The site on tRNA pseudouridine synthase A poses a problem of mixed chemistry. Its helices and neighbouring loops set small and aliphatic side chains among polar and charged ones, so a binder has to cover nonpolar surface while accommodating groups that are otherwise comfortable in water.

The target sequence is: MIRLRVYLAYDGSGFHGWACQMDARSVQSEIENTIGALIHQLDLPTIVAGRTDAGVHARAQVFHFDIARNHPQMNKLTAERINKALPGDIRIHKIEEAPYGFDARFSALWREYTYTICDDPTGPTPLHRHEVFAWPVSLDIDKLNEASQCLIGVHDFFAFCKEKPKTTTIREVQRLEWHRNKDNYVVMTIRADAFCYSMVRSIVGALLPIGDGRRPVTWTQHLLSQESKISHIQTMQAFPLVLERVGYPPDKELFARQSETRARRG

The starting binder is a 118-residue nanobody: ELQLVESGGGLVQAGGSLTVSCAASGFTISVYVTGWSRQAPGKERELVAYIFVSGYPSYEDTVKGRFTISRDNAKNTLYLQMNSLKPEDTAMYYCARLGNSDGRYVYWGQGTQVTVSG

Predicted complex (target, then binder):
């Protein structure tokens, strides 16, 4: 058996997320069905670095799958041939033999997302309407960044997890910052070791009222201290959210990293 | 309810031609990977021809150039045109839809028998 590592992008607007779901189009099922039919192996499980929610995009997603080293159809496993078969909203950037000890989910150090908002009262140009959220009130970047500071580090993000995961809600947020890009859009960048269900969209929903002046900058600290989900945090829409990148350690550290991650995650 | 109903099988002489069809209901064929597999007596089921969501077809090497897969989206129907048939093509031909969210990876029809004599 060899492990193949695959890098891809997708427009998430036509999908009910990454993970296979009942009678709904998913990125996972498109990938597994397409590759499986191409190589005549219809049961082809994949492991992904980050399961994206319905409507969430990816600029640089990573998954892996395992295949027999002498598979008769190995020569069909190129980005070019797979892309000919895939729908236009998924694109393979690269497929290669993975280094020893690589696991797309458990070797990863972090995942990084951006969320993009236009706070101009005239809204974003229509050409960006599928990726930029229109916010009707001016946002204060300094207040957003101030409120974000307490979320950086290791915390229990229970209040920001839409559904209780099977394991812990403790995560390490490594980066959380807001800036204006060249189009004057407000962009949040967040990097963490992992995320729980809808965590990024809930963090945005908690911070936007601070940015527009409806909540004090201390509101974020208050939400972190909540032990129950009685507090209603608005989970923002998915379409402005993009998985930008997944970080991995150097090749020699891949096996140790996945063992460490499995021990923490169970 | 999802159904795949094959038809058009039969007995044909070697070198002859035959078209099998698969009428699909309960889903739209153009948004799934669909196609044909076959099973000869005493052999495992093998992929024959599949058409991807993009419309790109893929063929098993032994049928390439002889078989043509197509679909009619208005009739929600899949076709397999088989030319230059050989006795080795004798098999039960099954229509298939790949991928679903309920944990099954392939939906199969009941099959249609193709027998090539000579």
């Amino acid at each position: 058996m060899i492990r193949l590592r695959v890098y891809l992008a997708y427009d998430g607007s036509g999908f009910h997320g990454w993970a296979c779901q009942m009678d709904a189009r998913s990125v996972q099922s498109e990938i597994e069905n397409t590759i499986g039919a191409l190589i005549h192996q219809l049961d082809l499980p994949t492991i992904v670095a980050g399961r994206t929610d319905a409507g969430v995009h990816a600029r640089a997603q990573v998954f892996h799958f395992d295949i027999a080293r002498n598979h008769p159809q190995m020569n069909k496993l190129t980005a070019e041939r797979i892309n000919k078969a895939l729908p236009g909203d998924i694109r393979i950037h690269k497929i290669e033999e993975a280094p020893y000890g690589f696991d797309a989910r458990f070797s990863a150090l972090w995942r990084e997302y951006t969320y993009t908002i236009c706070d101009d009262p005239t809204g974003p140009t229509p050409l960006h309407r599928h990726e930029v959220f229109a916010w009707p009130v001016s946002l204060d970047i300094d207040k957003l960044n101030e409120a974000s500071q307490c979320l950086i580090g290791v915390h229990d993000f229970f209040a920001f997890c839409k559904e209780k995961p099977k394991t812990t809600t403790i995560r390490e947020v490594q980066r959380l910052e807001w800036h204006r890009n060249k189009d004057n859009y407000v962009v949040m960048t967040i990097r963490a070791d992992a995320f729980c269900y809808s965590m990024v969209r809930s963090i945005v929903g908690a911070l936007l009222p601070i940015g527009d002046g409806r909540r004090p900058v201390t509101w974020t600290q208050h939400l972190l201290s909540q032990e129950s989900k009685i507090s209603h945090i608005q989970t923002m829409q998915a379409f402005p959210l993009v998985l930008e990148r997944v970080g991995y350690p150097p090749d020699k550290e891949l096996f140790a990293r996945q063992s460490e991650t499995r021990a923490r995650r169970g | 309810e999802l159904q795949l109903v094959e038809s058009g099988g039969g007995l044909v002489q070697a070198g002859g031609s035959l078209t099998v069809s698969c009428a699909a209901s309960g889903f739209t064929i153009s948004v799934y990977v669909t196609g044909w597999s076959r099973q000869a007596p005493g052999k495992e089921r093998e992929l024959v021809a599949y058409i991807f969501v993009s419309g790109y077809p893929s063929y098993e090497d032994t049928v390439k150039g002889r078989f043509t897969i197509s679909r009619d989206n208005a009739k929600n129907t899949l076709y397999l045109q088989m030319n230059s048939l050989k006795p080795e093509d004798t098999a039960m031909y099954y229509c298939a839809r790949l991928g679903n969210s309920d944990g099954r990876y392939v939906y199969w029809g009941q099959g249609t028998q193709v027998t090539v004599s000579g």

Numbering runs sequentially along each chain and follows no antibody scheme. Every structure and outcome here is computed, and none comes from an experiment.

The first variant carries Y56→D in the binder's CDR2, and the predicted effect on binding is a gain. The tyrosine lies against the target's K84 and A85. The aspartate gives up A85 but stays against K84 and forms salt bridges with both R81 and K84. A carboxylate probably suits this basic patch better than an aromatic ring does, and the substitution is carried forward.

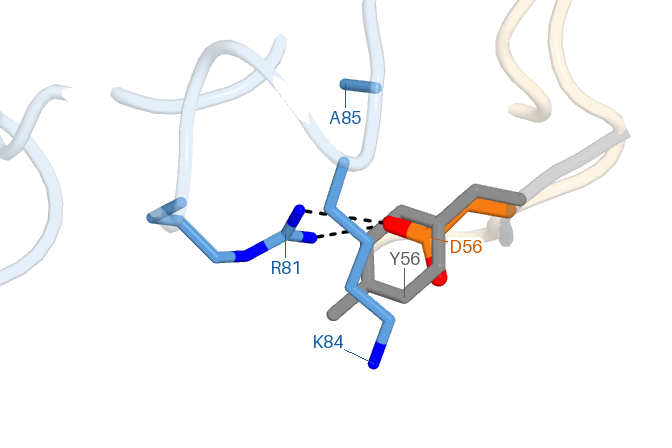
Y56→D is shown with the old side chain in gray, the new one in orange, and target residues R81, K84 and A85 in blue. The close-ups each come from a single predicted structure, whose polar contacts are dashed; a bond that most other predictions lack is treated as absent in the text.

The D56→W variant is predicted to be a worse binder than the best design so far. Tryptophan still rests on the target's K84, but it cannot make the salt bridges to R81 and K84. The larger surface apparently does not repay the lost charge pairing, so D56 stays.

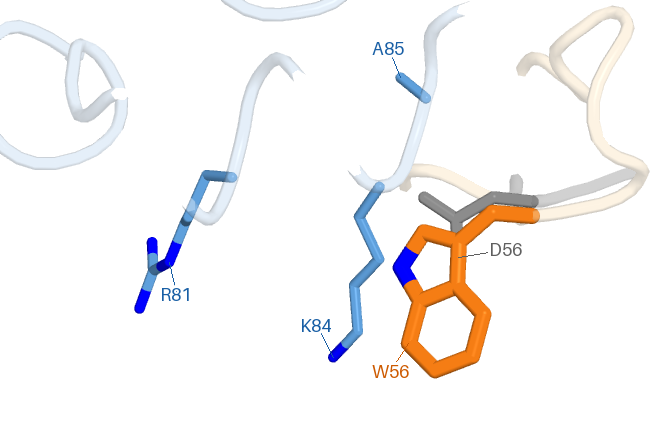
D56→W is shown beside target residues R81, K84 and A85.

With F52→K in CDR2, the modelled complex appears far less stable. The phenylalanine sits on a largely nonpolar patch formed by the target's T34, A37, L38 and A85, whereas the lysine variant cannot be placed reliably on the target. The likely cost is that of removing a ring and bringing a charge onto a surface with nothing to neutralize it.

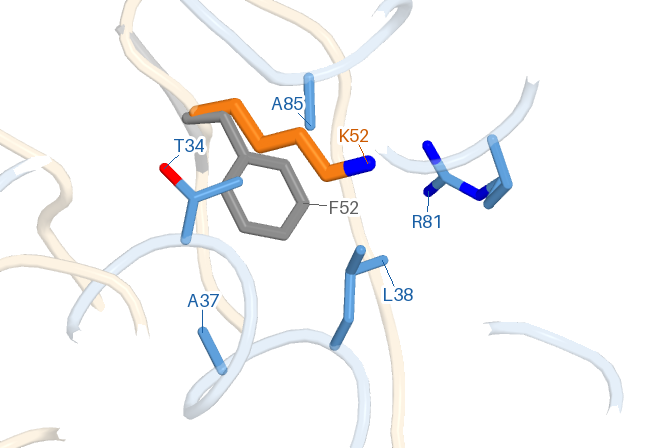
F52→K is laid onto the earlier design's pose, with target residues T34, A37, L38, R81 and A85.

Following S58→G, also in CDR2, the complex is predicted to be less stable. The serine only grazes the target's A37, L38, K76 and R81, yet with glycine the binding arrangement becomes uncertain. Such light contacts explain little, though glycine may loosen a stretch of backbone that positions its neighbours.

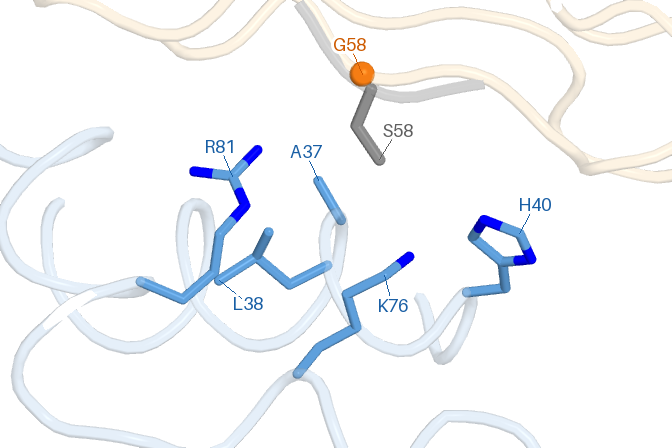
S58→G is shown with target residues A37, L38, H40, K76 and R81.

For V31→R in CDR1, the prediction is a gain in binding. Valine is at the edge of the interface, brushing the target's R25 and E30, and arginine makes only glancing contact with E30. A positive charge near that glutamate could help, but no salt bridge appears, so the contacts leave the gain unexplained. R31 joins D56 in the best design so far.

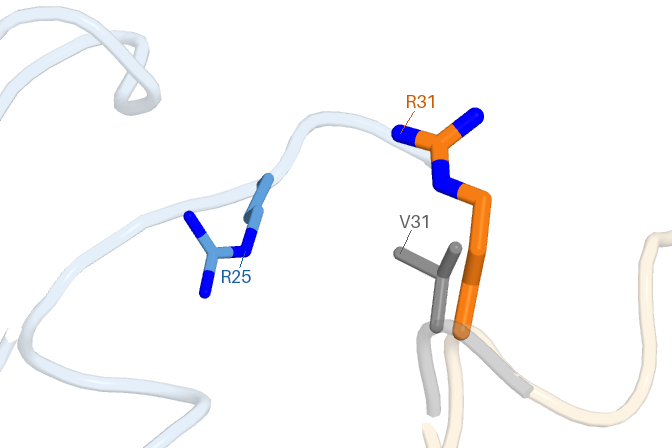
V31→R is shown near target residue R25.

The L98→N variant, altered in CDR3, is expected to bind far worse than the best design so far. Leucine fits against the target's N33 and L42, and with asparagine no convincing complex emerges. The two side chains are fairly close in size, which suggests that the nonpolar character of leucine is what matters here.

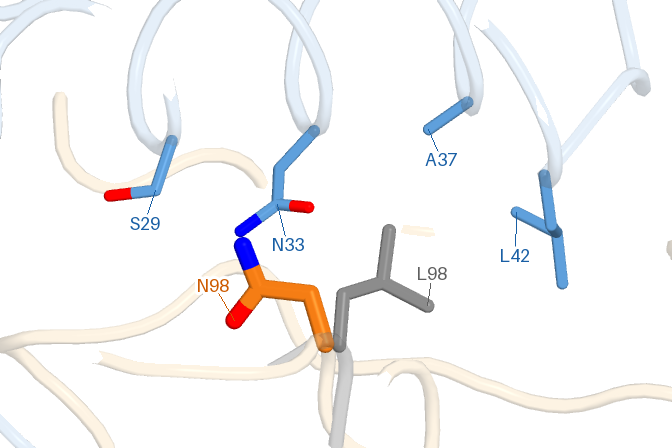
L98→N is laid onto the earlier design's pose, with target residues S29, N33, A37 and L42.

Carrying S54→E in CDR2, the complex looks much less stable in the prediction. The serine tucks against the target's A85 and hydrogen bonds to the backbone of K84 and A85, at the end of a helix. The glutamate variant has no well-defined position. Glutamate is longer and cannot donate a hydrogen bond as a hydroxyl does, so it is probably a poor partner for the backbone carbonyls there.

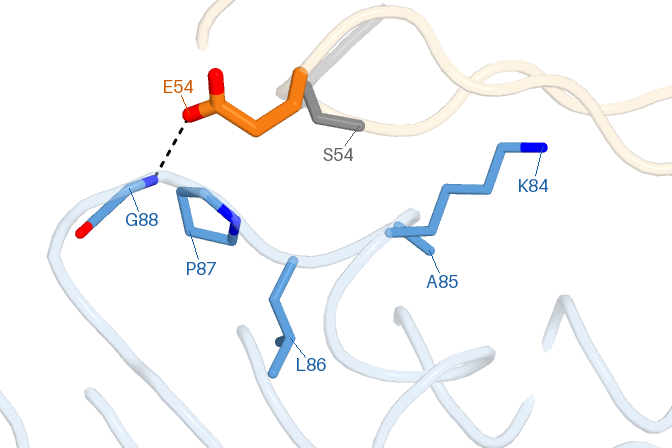
S54→E is shown beside the target segment from K84 to G88.

After F52→Q, the computed complex is far less stable. The ring's contacts with the target's T34, A37, L38 and A85 give way to an arrangement too uncertain to interpret. Glutamine is neutral, so the charge of lysine is unlikely to be the whole problem at this position.

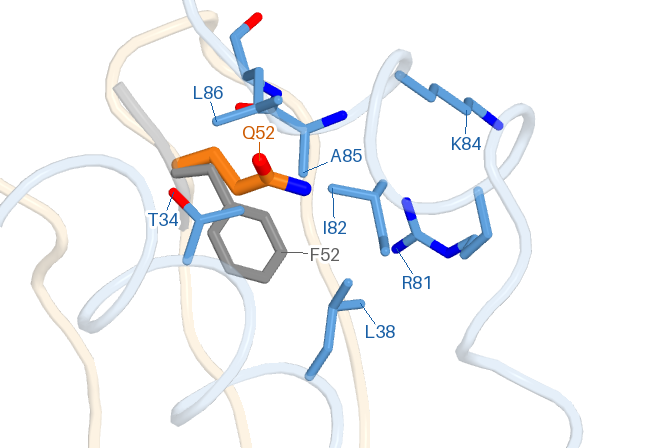
F52→Q is laid onto the earlier design's pose, among target residues including T34, L38, I82 and A85.

The predicted result of F52→L is a large loss of binding. Leucine keeps the hydrophobic character that should suit the target's T34, A37, L38 and A85, yet this variant also fails to settle on the target. Taken with lysine and glutamine, it suggests that the patch needs the size and flat shape of the ring as well as a nonpolar surface. F52 is retained.

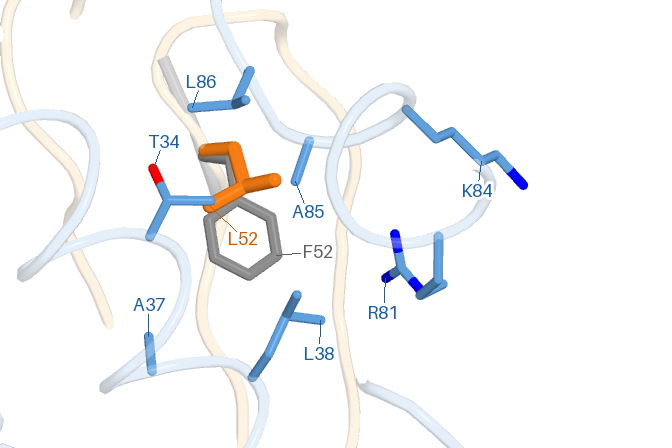
F52→L is laid onto the earlier design's pose, among target residues including T34, A37, L38 and A85.

The R97→Y variant is modelled as a far worse binder than the best design so far. This arginine, at the base of CDR3, makes no persistent contact with the target, but with tyrosine the nanobody can no longer be positioned with confidence. The contacts do not account for this. One possibility is that R97 supports the loop shape that presents the binder's L98 and G99.

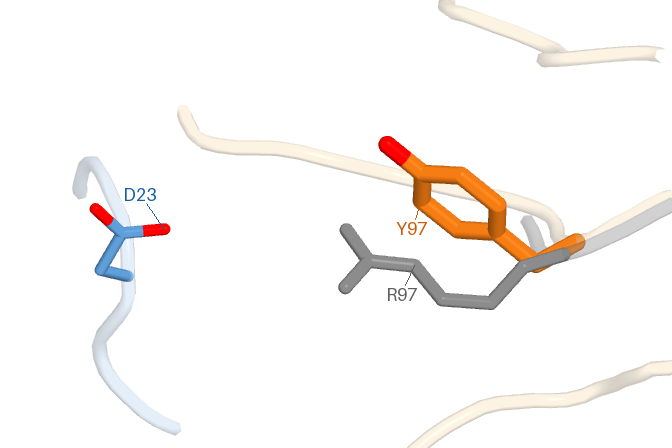
R97→Y is shown with target residue D23.

With G99→L in CDR3, the predicted complex appears much less stable. The glycine backbone hydrogen bonds to the target's N33, while the leucine variant yields no trustworthy geometry. Leucine has backbone groups that could make the same bond, so the trouble more plausibly lies in its bulk or its narrower range of backbone angles.

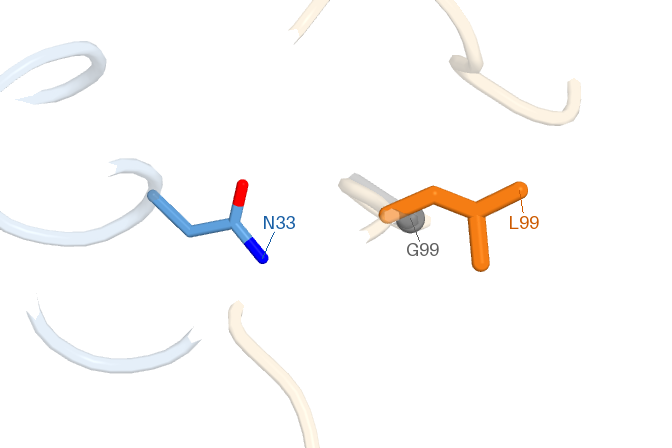
G99→L is shown next to target residue N33.

Following D56→S, the complex is expected to be far less stable. Aspartate pairs with the target's R81 and K84 and lies against K84, whereas serine leaves the binding mode unresolved. A short, neutral side chain presumably offers neither the charge nor enough surface to engage this patch.

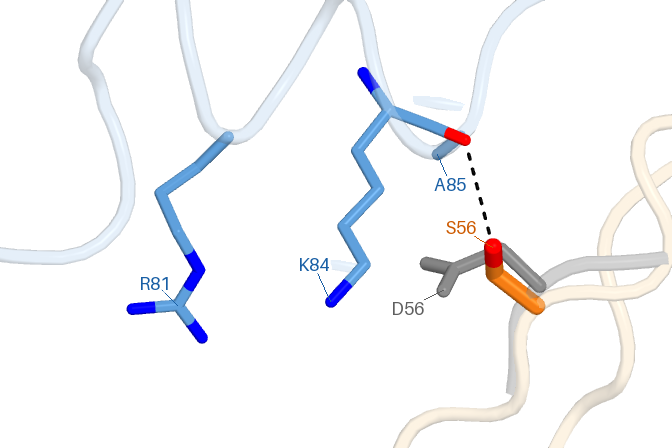
D56→S is shown with target residues R81, K84 and A85.

For D56→Q, the computed effect is a large loss of binding. Glutamine still touches the target's K84, but the salt bridges disappear, as does a hydrogen bond from the binder's P57 backbone to the target's R81. A close approach of like charges, between the binder's K64 and the target's K76, also goes without rescuing the variant. Every neutral residue tried at position 56 ranks below aspartate, which points to the value of its charge.

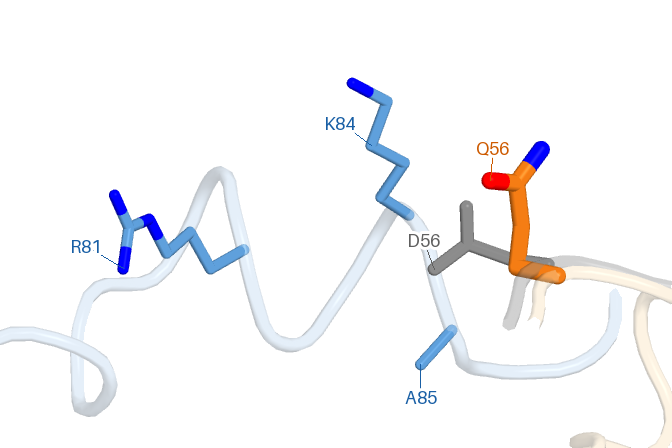
D56→Q is shown alongside target residues R81, K84 and A85.

The P57→T variant, in CDR2, is predicted to bind better than the best design so far. Threonine preserves the backbone hydrogen bond to the target's R81. Nearby, the binder's S58 gains a hydrogen bond to the target's K76, and the binder's K64 no longer sits close to that lysine. Releasing the proline ring may let the segment adjust, although the two effects cannot be separated. The substitution is kept.

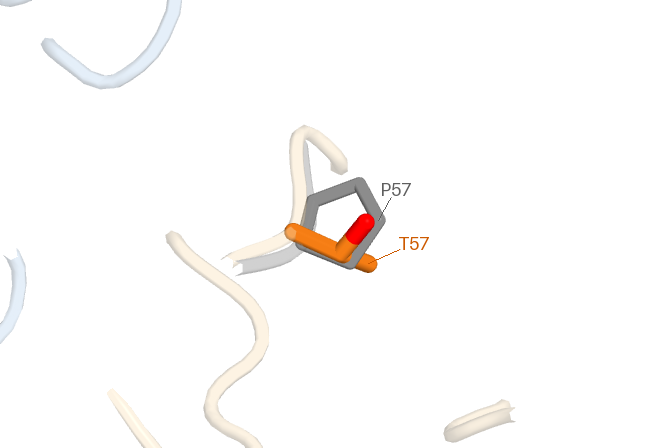
P57→T is shown alone, with no target residue close enough to be drawn.

The best design overall combines V31→R, Y56→D and P57→T: ELQLVESGGGLVQAGGSLTVSCAASGFTISRYVTGWSRQAPGKERELVAYIFVSGDTSYEDTVKGRFTISRDNAKNTLYLQMNSLKPEDTAMYYCARLGNSDGRYVYWGQGTQVTVSG

It ranks far above the starting design in predicted binding, although its modelled interface carries only moderate confidence. In this model the binder's D56 forms a salt bridge with the target's R81 and simply rests against K84. On the CDR3 side, S101 contacts the target's C20 and hydrogen bonds to its E32, while Y105 and V106 lie on the target's M22 and L42, respectively.

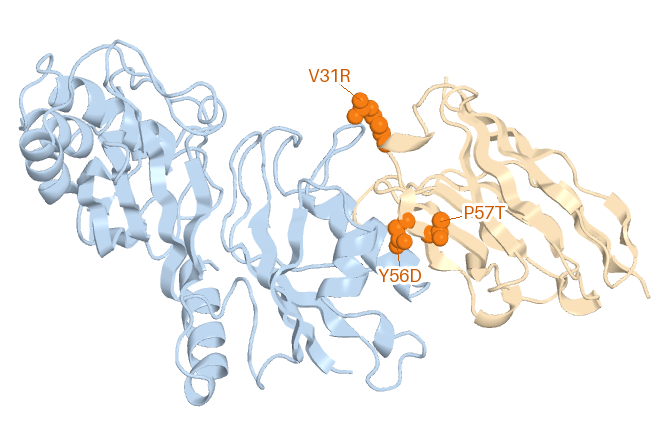
The whole final complex is shown with the target in pale blue, the binder in pale orange, and the side chains that differ from the start as orange spheres.

For this target, the predictions favor a nonpolar centre with well-matched polar groups around it. The binder does best with phenylalanine at 52 over the target's T34, A37, L38 and A85, and with leucine at 98 against the target's N33 and L42. Framework L47 extends that packing, though no variant tests it. Around this centre, the preferred residues are aspartate at 56 facing the target's R81 and K84, a small hydrogen bond donor at 54, and threonine at 57 beside a serine at 58 that can reach the target's K76. Glycine at 99 is also favored, as are arginines at 31 and 97, whose roles the contacts leave open. The changes to avoid are removing the ring at 52, neutralizing 56, making 98 polar, putting glycine at 58 or tyrosine at 97, and introducing a long acidic side chain at 54 or a bulky one at 99.